Optimizing a helical minibinder around a strand arginine

An arginine on one of the target's strands was the most distinctive feature of this site, because its positive charge invited an acidic partner from any protein docked there. The target was a flavin reductase like domain-containing protein from Bacillota, and the sequence used may be only one domain of it. The binder was a small helical protein of 81 residues. Replacements were tried in turn, each on the best design so far, called the current lead. All structures and all changes in binding were computed, not measured.

Target sequence: MSRDVTYNELSAKALEILRKGAFLTTAGNNKINTMTIGWGNIGIAWQKPVFMVMVRPSRYTYELIEKSNEFTVSIPFKDMGRALGICGSKSGRELDKFAAAGLKTVAAKKISTPVIADCGLHYECKVIYKQEMIPEQLAAADQSACYPSGDYHTLYFGEIVASYIDY

Starting binder sequence: GAAPRSRRELFRRIDYYIDRFDELLEQGDLEGASRVVAEFFEEFKDVAESDIATSVRAVLYYFNSFAEDEELRRRIEEALR

Co-folded model of the target and the binder:
């Protein structure tokens, strides 16, 4: 069961929860991965509602999103701190991550990449633009604080093609 | 000096703390679980690397209710704001 929402109807709540963590899910080559994210943007660009997510090239998610050009973001409306901790720290190259975190997926409405079951708010996204970070364009203090060992994120801007809450 | 710990090593440390905490809770050892919370916070409170920091925040939300020392709890709550 689900209720469709407009892209911005619950965006303030989504961004507040994002500070605690959300699930970025990707799929490709018969594999599914989820990872915890704490950074992102919701807005309008290219006359479309957009969710921007950041992924380091070293993460398994990068391999999958580069192939699929899709992702979902699942924003937990309940305490999922343990699952977020596991999905933030464990390697996703094995399926045991979902079992270890107690997570299941359900099929998305508009794209091939699933969402996290029983989570709360979902955004289904198709990548329309990506940008590798240019390190010298980031303020020096933030570069030092967030990237002491390099491995800068790639920014993925996904058109929000569905947004909804599940029950 | 010793080389800085890799991101992979730091993630393994986070996993160790989650597993150890869960084990102590299953055994009913709430004092032990609280000590794990304190050790985790001290090890990671100053780690700024963005993926590590994100994971640390998520784990602290999980651990938060088990901090027995009020000063530690206040410091954790401040870090999560």
């Amino acid at each position: 069961m689900s209720r469709d929402v407009t892209y911005n109807e619950l965006s303030a709540k989504a961004l507040e929860i994002l500070r605690k963590g959300a699930f970025l899910t990707t799929a490709g080559n018969n594999k599914i991965n989820t990872m915890t994210i704490g950074w992102g943007n919701i807005g309008i660009a290219w006359q479309k509602p957009v969710f921007m997510v950041m992924v380091r090239p070293s993460r398994y998610t990068y391999e999958l999103i580069e192939k699929s050009n899709e992702f979902t973001v699942s924003i937990p409306f309940k305490d999922m701190g343990r699952a977020l901790g596991i999905c933030g720290s464990k390697s996703g190259r094995e399926l045991d991550k979902f079992a270890a975190a107690g997570l299941k997926t359900v099929a998305a409405k508009k794209i091939s990449t699933p969402v996290i079951a029983d989570c709360g708010l979902h955004y289904e996204c198709k990548v329309i633009y990506k940008q590798e970070m240019i390190p010298e364009q980031l303020a020096a203090a933030d570069q030092s604080a967030c990237y002491p060992s390099g491995d800068y994120h790639t920014l993925y801007f996904g058109e929000i093609v569905a947004s909804y809450i599940d029950y | 000096g010793a080389a800085p710990r890799s991101r992979r090593e730091l993630f393994r440390r986070i996993d160790y703390y989650i597993d150890r905490f869960d084990e102590l809770l299953e055994q009913g050892d709430l004092e032990g679980a609280s000590r794990v919370v304190a050790e985790f916070f001290e090890e990671f409170k100053d780690v700024a690397e963005s993926d590590i920091a994100t994971s640390v925040r998520a784990v602290l939300y999980y651990f938060n209710s088990f901090a027995e020392d009020e000063e530690l709890r206040r410091r954790i709550e401040e870090a999560l704001r």

The arginine in question was the target's Arg56. In the starting model, the binder's Asp51 and Glu49 formed salt bridges with it, and Ser50 hydrogen-bonded to it. Binder helix 1 ran past the target's Ser89 and Lys90, while helix 3 also covered the target's Gly81, Arg82, Leu84 and Gly88.

Trial 1 combined arginine 7 to methionine, glutamate 49 to arginine and aspartate 51 to leucine. Given these replacements, the model would expect binding that was diminished, and the starting design stayed the current lead. Arg7 had formed a salt bridge with the target's Asp151, while Glu49 and Asp51 had paired with Arg56. The new model had no trustworthy placement of the binder, so its contacts could not be read. A likely reason is charge: the set removed every one of these pairings and put a positive side chain near a positive one.

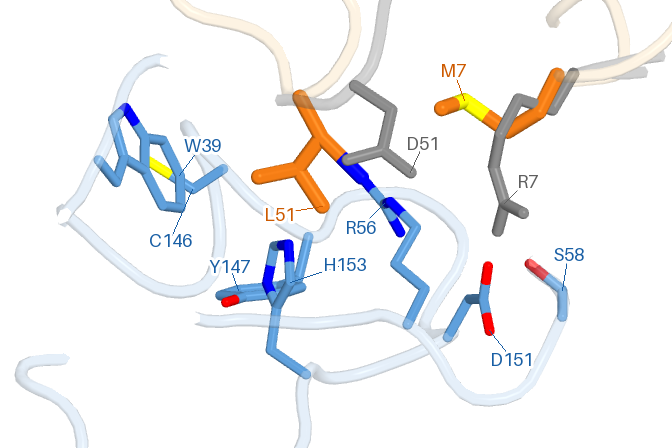
Aspartate 51 to leucine and arginine 7 to methionine are shown near the target's Arg56 and Asp151, with old side chains in gray, new ones in orange and target residues in blue. Dashes in these pictures mark polar contacts in a single prediction; a bond that most other predictions lack is treated as absent in the text.

Trial 2 combined glutamate 49 to aspartate, tyrosine 61 to phenylalanine and tyrosine 62 to leucine. Judged against the current lead, the set was predicted to confer diminished binding, and it was dropped. Tyr61 had rested against the target's Lys20, and Tyr62 against Gly81 and Arg82. The variant's pose was too uncertain to show what replaced those contacts. Leucine's lack of an aromatic ring beside Arg82 may have mattered, but the three changes were not separated.

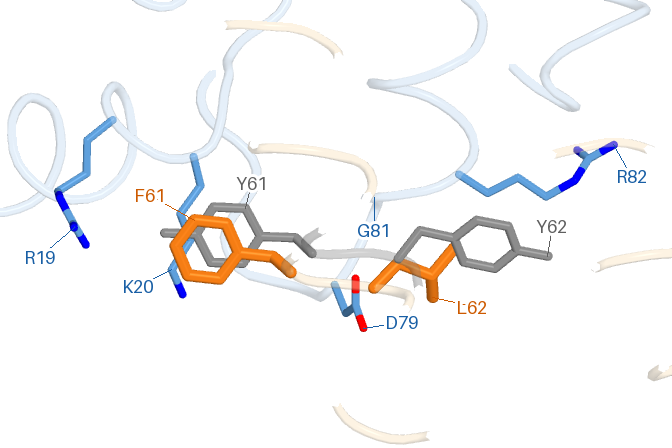
Tyrosine 62 to leucine and tyrosine 61 to phenylalanine are shown near the target's Lys20, Gly81 and Arg82.

Trial 3 made one replacement, phenylalanine 11 to tyrosine. Carrying it, the binder was predicted to bind like the current lead, which was kept. Phe11, on helix 1, had packed against the target's Ser89. Tyr11 kept that contact, added Gly88 and formed a hydrogen bond to Arg59. Tyrosine keeps the aromatic ring, which probably explains why so little was lost; the extra hydrogen bond brought no predicted gain.

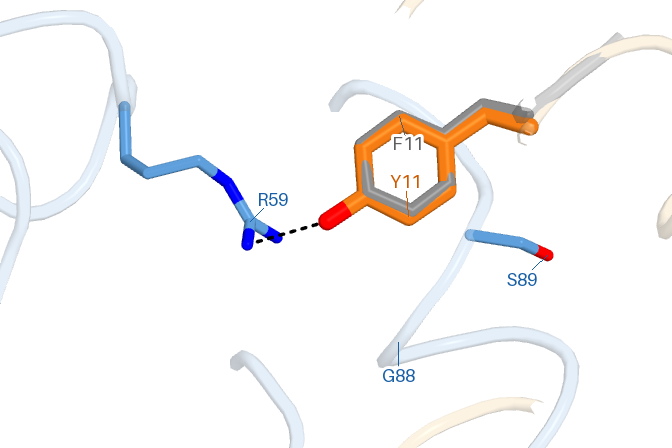
Phenylalanine 11 to tyrosine is shown near the target's Arg59, Gly88 and Ser89.

Trial 4 combined leucine 25 to valine, serine 50 to alanine and glutamate 71 to aspartate. Given these replacements, the model would expect binding that was essentially unaltered, and the lead did not change. Positions 25 and 71 had no lasting contact with the target before or after. Ser50 had packed on the target's Trp39 and hydrogen-bonded to Arg56; Ala50 kept only the packing. Elsewhere, the binder's Ser65 gained a hydrogen bond to the target's Asp79, which may have offset the loss.

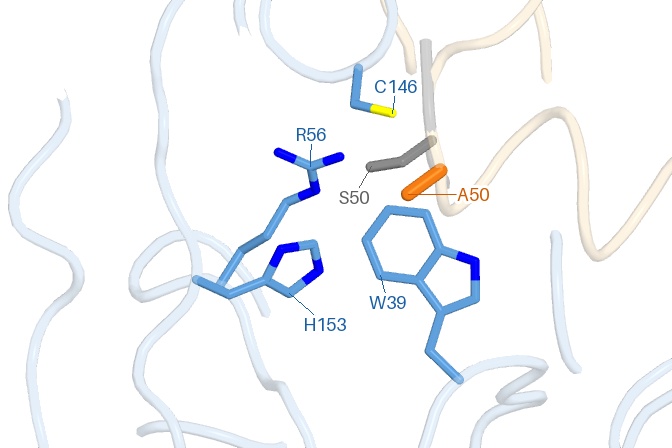
Serine 50 to alanine is shown near the target's Trp39, Arg56 and Cys146.

Trial 5 combined serine 55 to glycine, tyrosine 61 to alanine and leucine 80 to asparagine. Judged against the current lead, the set was predicted to confer diminished binding, and it was not carried forward. The side chain of Ser55 had hydrogen-bonded to the backbone of the target's Gly88, Tyr61 had covered Lys20, and Leu80 had made only marginal contact with Arg19. The new interface was not modelled with confidence. Two of the changes cut contacting side chains down to almost nothing, a plausible cause that the trial could not assign to either.

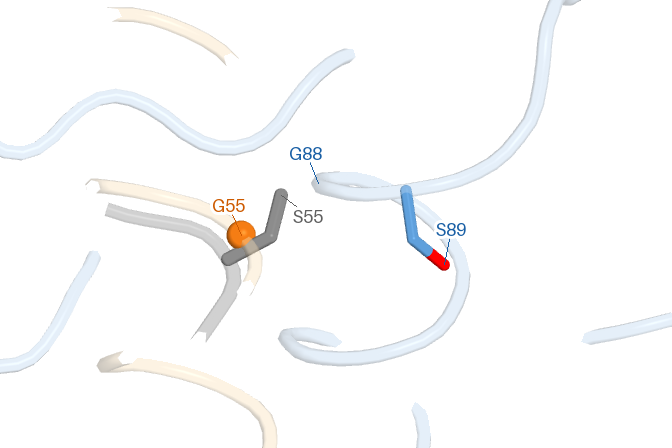
Serine 55 to glycine is shown near the target's Gly88 and Ser89.

Trial 6 tested arginine 35 to glutamine. Carrying it, the binder was predicted to bind like the current lead, which stayed in place. This helix 2 residue had no lasting contact with the target in either form. That distance from the interface probably explains why losing a positive charge there made no clear difference.

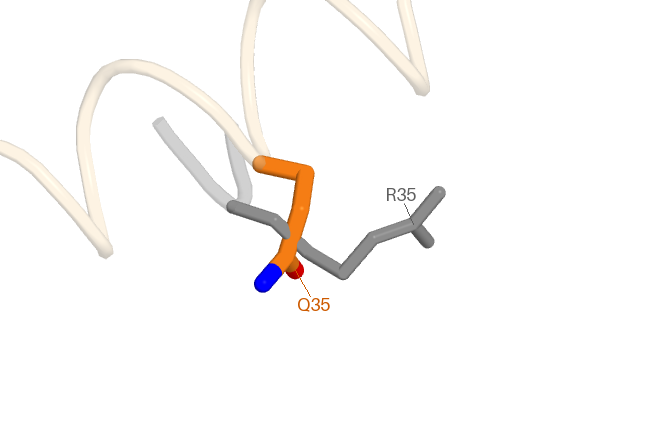
Arginine 35 to glutamine is shown with no target residue close enough to be drawn.

Trial 7 tested serine 50 to alanine by itself. Given this replacement, the model would expect binding that was about unaltered, so the lead remained as it was. The hydrogen bond to the target's Arg56 disappeared, while packing on Trp39 persisted. The serine hydroxyl therefore seemed dispensable in this setting, perhaps because neighboring acids still paired with Arg56.

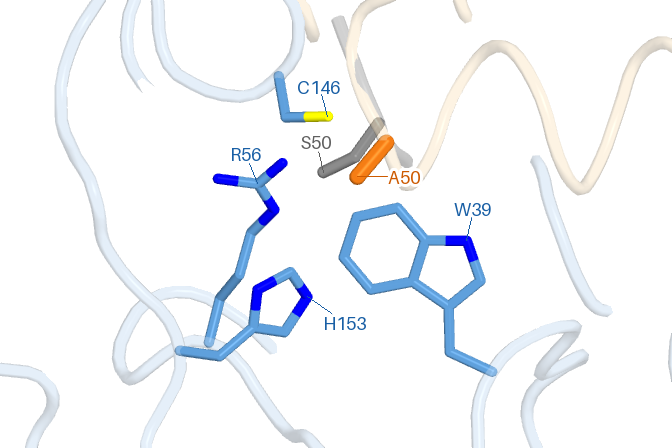
Serine 50 to alanine, made alone, is shown near the target's Trp39, Arg56 and Cys146.

Trial 8 tested aspartate 15 to glutamate. Judged against the current lead, it was predicted to confer no real change in binding, and it was not adopted. Asp15 had formed a salt bridge with the target's Lys90 and a hydrogen bond to Ser89. Glu15 kept the salt bridge but lost the hydrogen bond, while the binder's Asp22 gained packing on Arg82. The retained negative charge opposite Lys90 is the likeliest reason for the similar result.

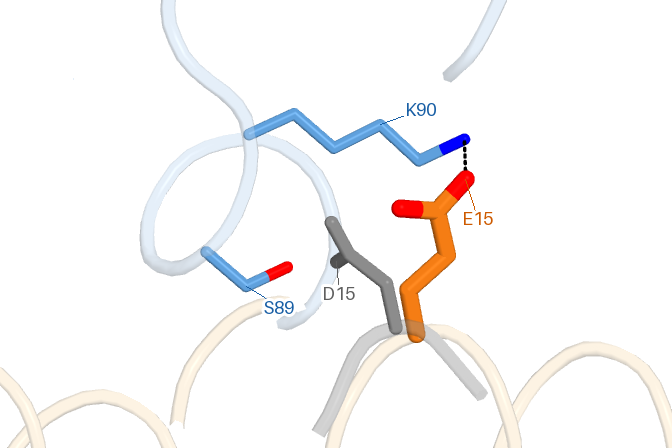
Aspartate 15 to glutamate is shown near the target's Ser89 and Lys90.

Trial 9 tested serine 55 to valine. Carrying it, the binder was predicted to bind better than the current lead, and it became the new lead. Ser55's hydrogen bond to the backbone of Gly88 was lost, but Val55 packed on both Gly85 and Gly88 of the target. Arg7 also gained packing on Arg56, while the backbone hydrogen bond between the binder's Arg81 and the target's Arg19 was lost. A larger nonpolar side chain probably suited this glycine-lined patch better than a small polar one.

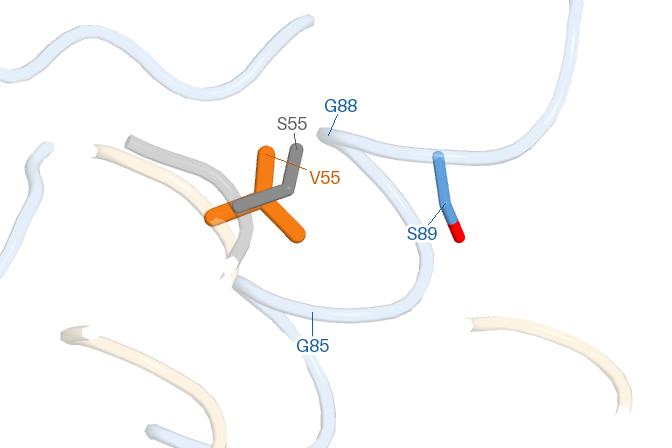
Serine 55 to valine is shown near the target's Gly85, Gly88 and Ser89.

Trial 10 combined isoleucine 18 to serine, serine 50 to leucine and tyrosine 62 to leucine. Given these replacements, the model would expect binding that was greatly diminished, and the Val55 design stayed in the lead. Ile18 had packed on the target's Gly85 and Ile86, Ser50 had sat against Trp39 and Cys146 with hydrogen bonds to Arg56 and the Cys146 backbone, and Tyr62 had covered Gly81 and Arg82. None of the replacements could be placed reliably. Putting a polar serine where isoleucine had met nonpolar Ile86 may have contributed, though the effects were not isolated.

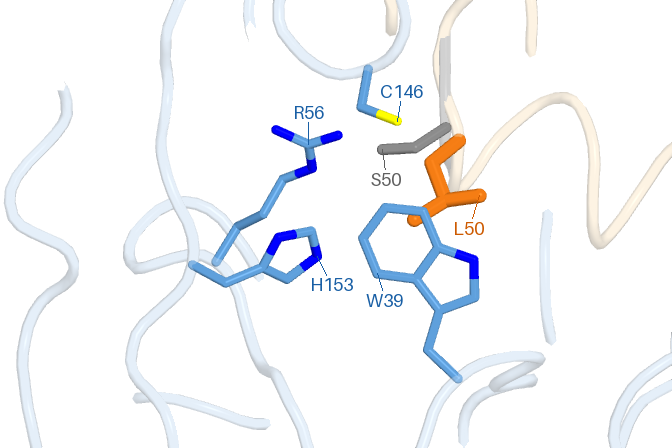
Serine 50 to leucine, laid onto the earlier design's pose, is shown near the target's Trp39, Arg56 and Cys146.

Trial 11 combined aspartate 22 to tyrosine, aspartate 51 to threonine and tyrosine 62 to lysine. Judged against the current lead, the set was predicted to confer much diminished binding, and it was set aside. Asp22 had formed a salt bridge with the target's Arg82, and Asp51 had done so with Arg56 and Arg59 while hydrogen-bonding to His153. The variant's own contacts were too uncertain to interpret. Together the changes removed two negative charges and added a positive one facing an arginine-rich surface, which probably hurt.

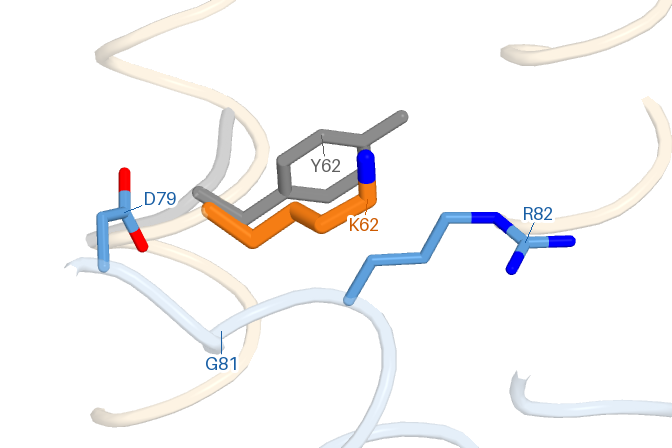
Tyrosine 62 to lysine, laid onto the earlier design's pose, is shown near the target's Asp79, Gly81 and Arg82.

Trial 12 combined phenylalanine 11 to tyrosine and isoleucine 14 to valine. Carrying both, the binder was predicted to bind better than the current lead, and both were carried forward. Tyr11 packed on the target's Gly88 as well as Ser89, Val14 kept its contact with Ser89, and the binder's Thr54 gained packing on Gly38. Yet Ser50 lost its hydrogen bond to Arg56, and Asp51 lost its salt bridge with Arg59. The contacts did not clearly explain the gain, and the pair could not be divided.

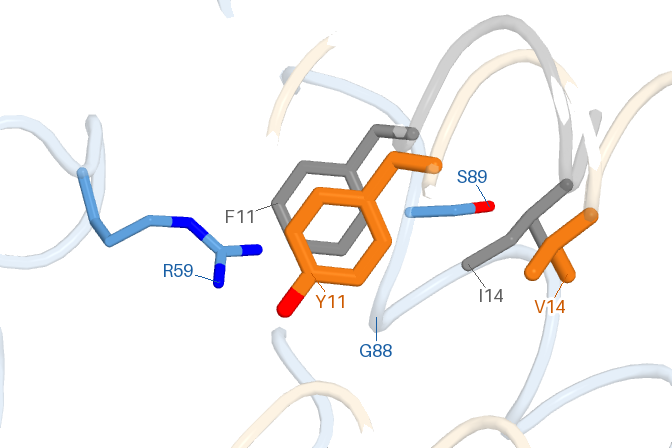
Phenylalanine 11 to tyrosine and isoleucine 14 to valine are shown near the target's Arg59, Gly88 and Ser89.

Trial 13 tested tyrosine 62 to tryptophan. Given this replacement, the model would expect binding that was greatly diminished, and the lead kept its tyrosine. Trp62 still packed on the target's Gly81 and Arg82, as Tyr62 had. The one recorded loss was a hydrogen bond from the side chain of the binder's Arg57 to the backbone of Arg19. That seemed too little to account for so large a predicted drop.

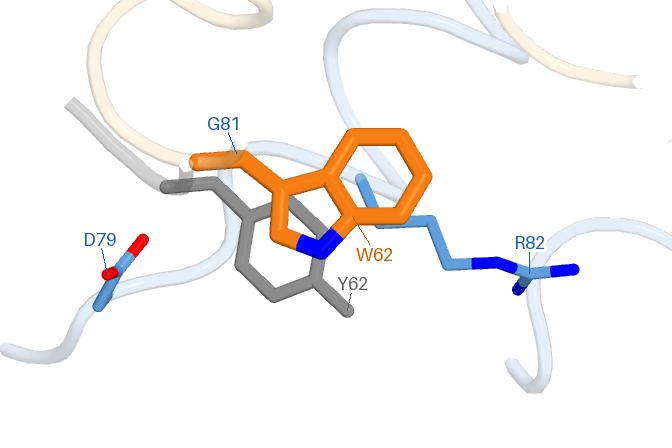
Tyrosine 62 to tryptophan is shown near the target's Asp79, Gly81 and Arg82.

Trial 14 combined arginine 7 to glutamate, aspartate 51 to tryptophan and valine 59 to tyrosine. Judged against the current lead, the set was predicted to confer far weaker binding, and it was rejected. Glu7 formed a salt bridge with the target's Arg59 but lay near the like-charged Asp151, Arg7's former partner. Trp51 packed on Arg56 without the salt bridge Asp51 had made. Tyr59 gained packing on Gly85 and a hydrogen bond to the backbone of Ile86, while contacts from Val14, Asp15 and Ile18 were lost. Disrupted charge pairing is a reasonable explanation, though not a proven one.

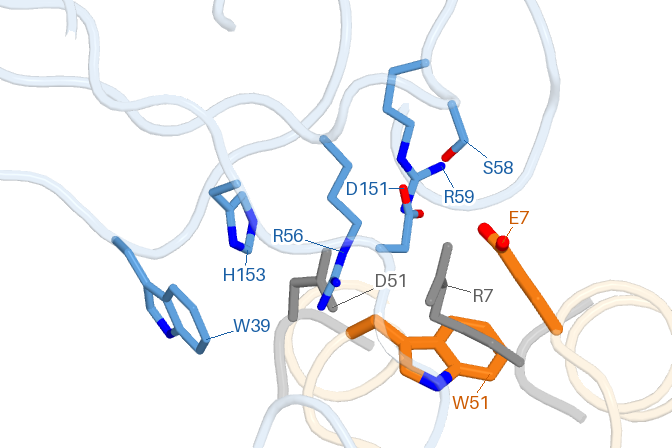
Arginine 7 to glutamate and aspartate 51 to tryptophan are shown near the target's Arg56, Arg59 and Asp151.

Trial 15 combined glycine 1 to serine, aspartate 15 to leucine and glutamate 49 to leucine. Carrying them, the binder was predicted to bind better than the current lead, and all three were kept. Position 1 had no lasting contact with the target, and position 49 stayed at the margin of Ala145 and Cys146. Asp15 gave up its salt bridge with Lys90 and hydrogen bond to Ser89; Leu15 instead packed on Ile86, Ser89 and Lys90. Nonpolar contact with Ile86 may have helped, but the combination left the credit unsettled.

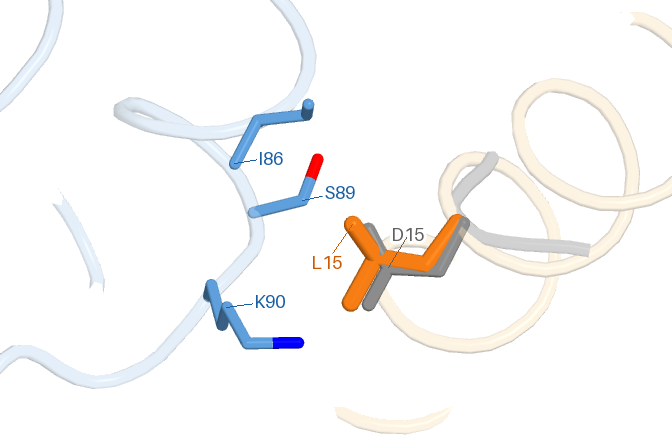
Aspartate 15 to leucine is shown near the target's Ile86, Ser89 and Lys90.

Trial 16 tested leucine 15 to phenylalanine. Given this replacement, the model would expect binding that was diminished, so Leu15 remained in the lead. Phe15 kept packing on the target's Ile86 and Lys90 and reached Leu95, but lost its contact with Ser89, which Val14 now touched instead. The larger aromatic side chain may simply have fitted this spot less well than leucine.

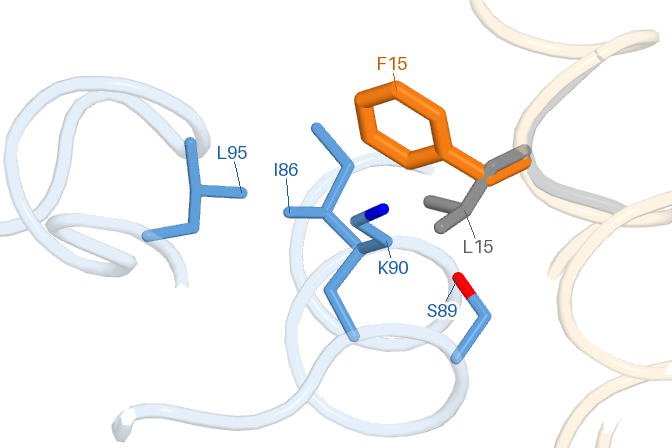
Leucine 15 to phenylalanine is shown near the target's Ile86, Ser89, Lys90 and Leu95.

Trial 17 combined leucine 49 to aspartate, serine 50 to alanine and tyrosine 62 to tryptophan. Judged against the current lead, the set was predicted to confer improved binding, and it became the new lead. Asp49 had no lasting contact with the target, Ala50 packed on Trp39 and Cys146, and Trp62 reached Asp79 as well as Gly81 and Arg82. Asp51 regained its packing on Arg56 and its salt bridge with Arg59, and Asp22 gained packing on Arg82, though Thr54 lost Gly38. The restored charge pairing may have helped, but no single replacement can be credited.

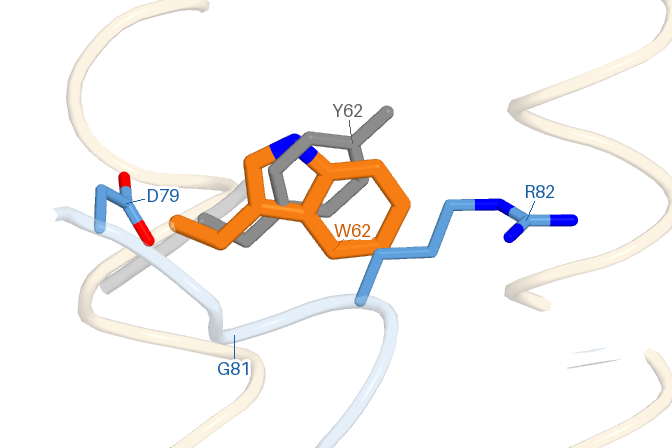
Tyrosine 62 to tryptophan, made together with changes at positions 49 and 50, is shown near the target's Asp79, Gly81 and Arg82.

The design from trial 17 was the overall best, predicted to bind far better than the starting one, with a confidently modelled interface.

Final binder sequence: SAAPRSRRELYRRVLYYIDRFDELLEQGDLEGASRVVAEFFEEFKDVADADIATVVRAVLYWFNSFAEDEELRRRIEEALR

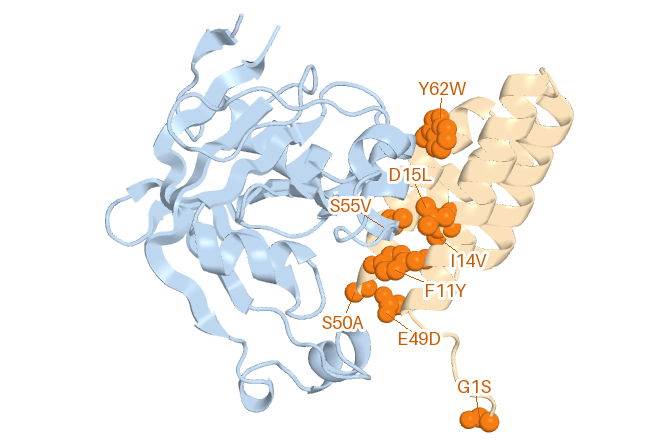
The whole final complex is shown with the target in pale blue, the binder in pale orange and the side chains that differ from the start as orange spheres.

What this target wants from a binder, as far as the predictions favor anything, is acidic side chains facing its arginines and snug nonpolar ones over its glycines. Asp51 should stay acidic to pair with the target's Arg56 and Arg59, and Asp22 to pair with Arg82. Arg7 should stay positive opposite Asp151. Every set that replaced one of these fared worse, although always alongside other changes.

Position 55 gave the clearest lesson: valine, tested alone, was favored over serine against Gly85 and Gly88. At position 15, glutamate matched aspartate in the early design, leucine arrived in a favorable set, and phenylalanine alone was worse than leucine. Position 50 is best kept small beside Trp39 and Cys146; alanine alone matched serine, while leucine appeared only in a poor set. Ile18 is worth keeping nonpolar against Gly85 and Ile86, and an aromatic residue at position 11 suits Gly88 and Ser89.

Tyr61 is a sensible residue to retain over Lys20, since both sets that changed it did worse. Position 62 calls for caution. Leucine and lysine appeared only in unfavorable sets, and tryptophan was much worse alone yet part of the best design, so its value seems to depend on its surroundings. The things to avoid are positive charge facing the arginines, lost acids at positions 22 and 51, and the assumption that a larger side chain or an extra hydrogen bond must help.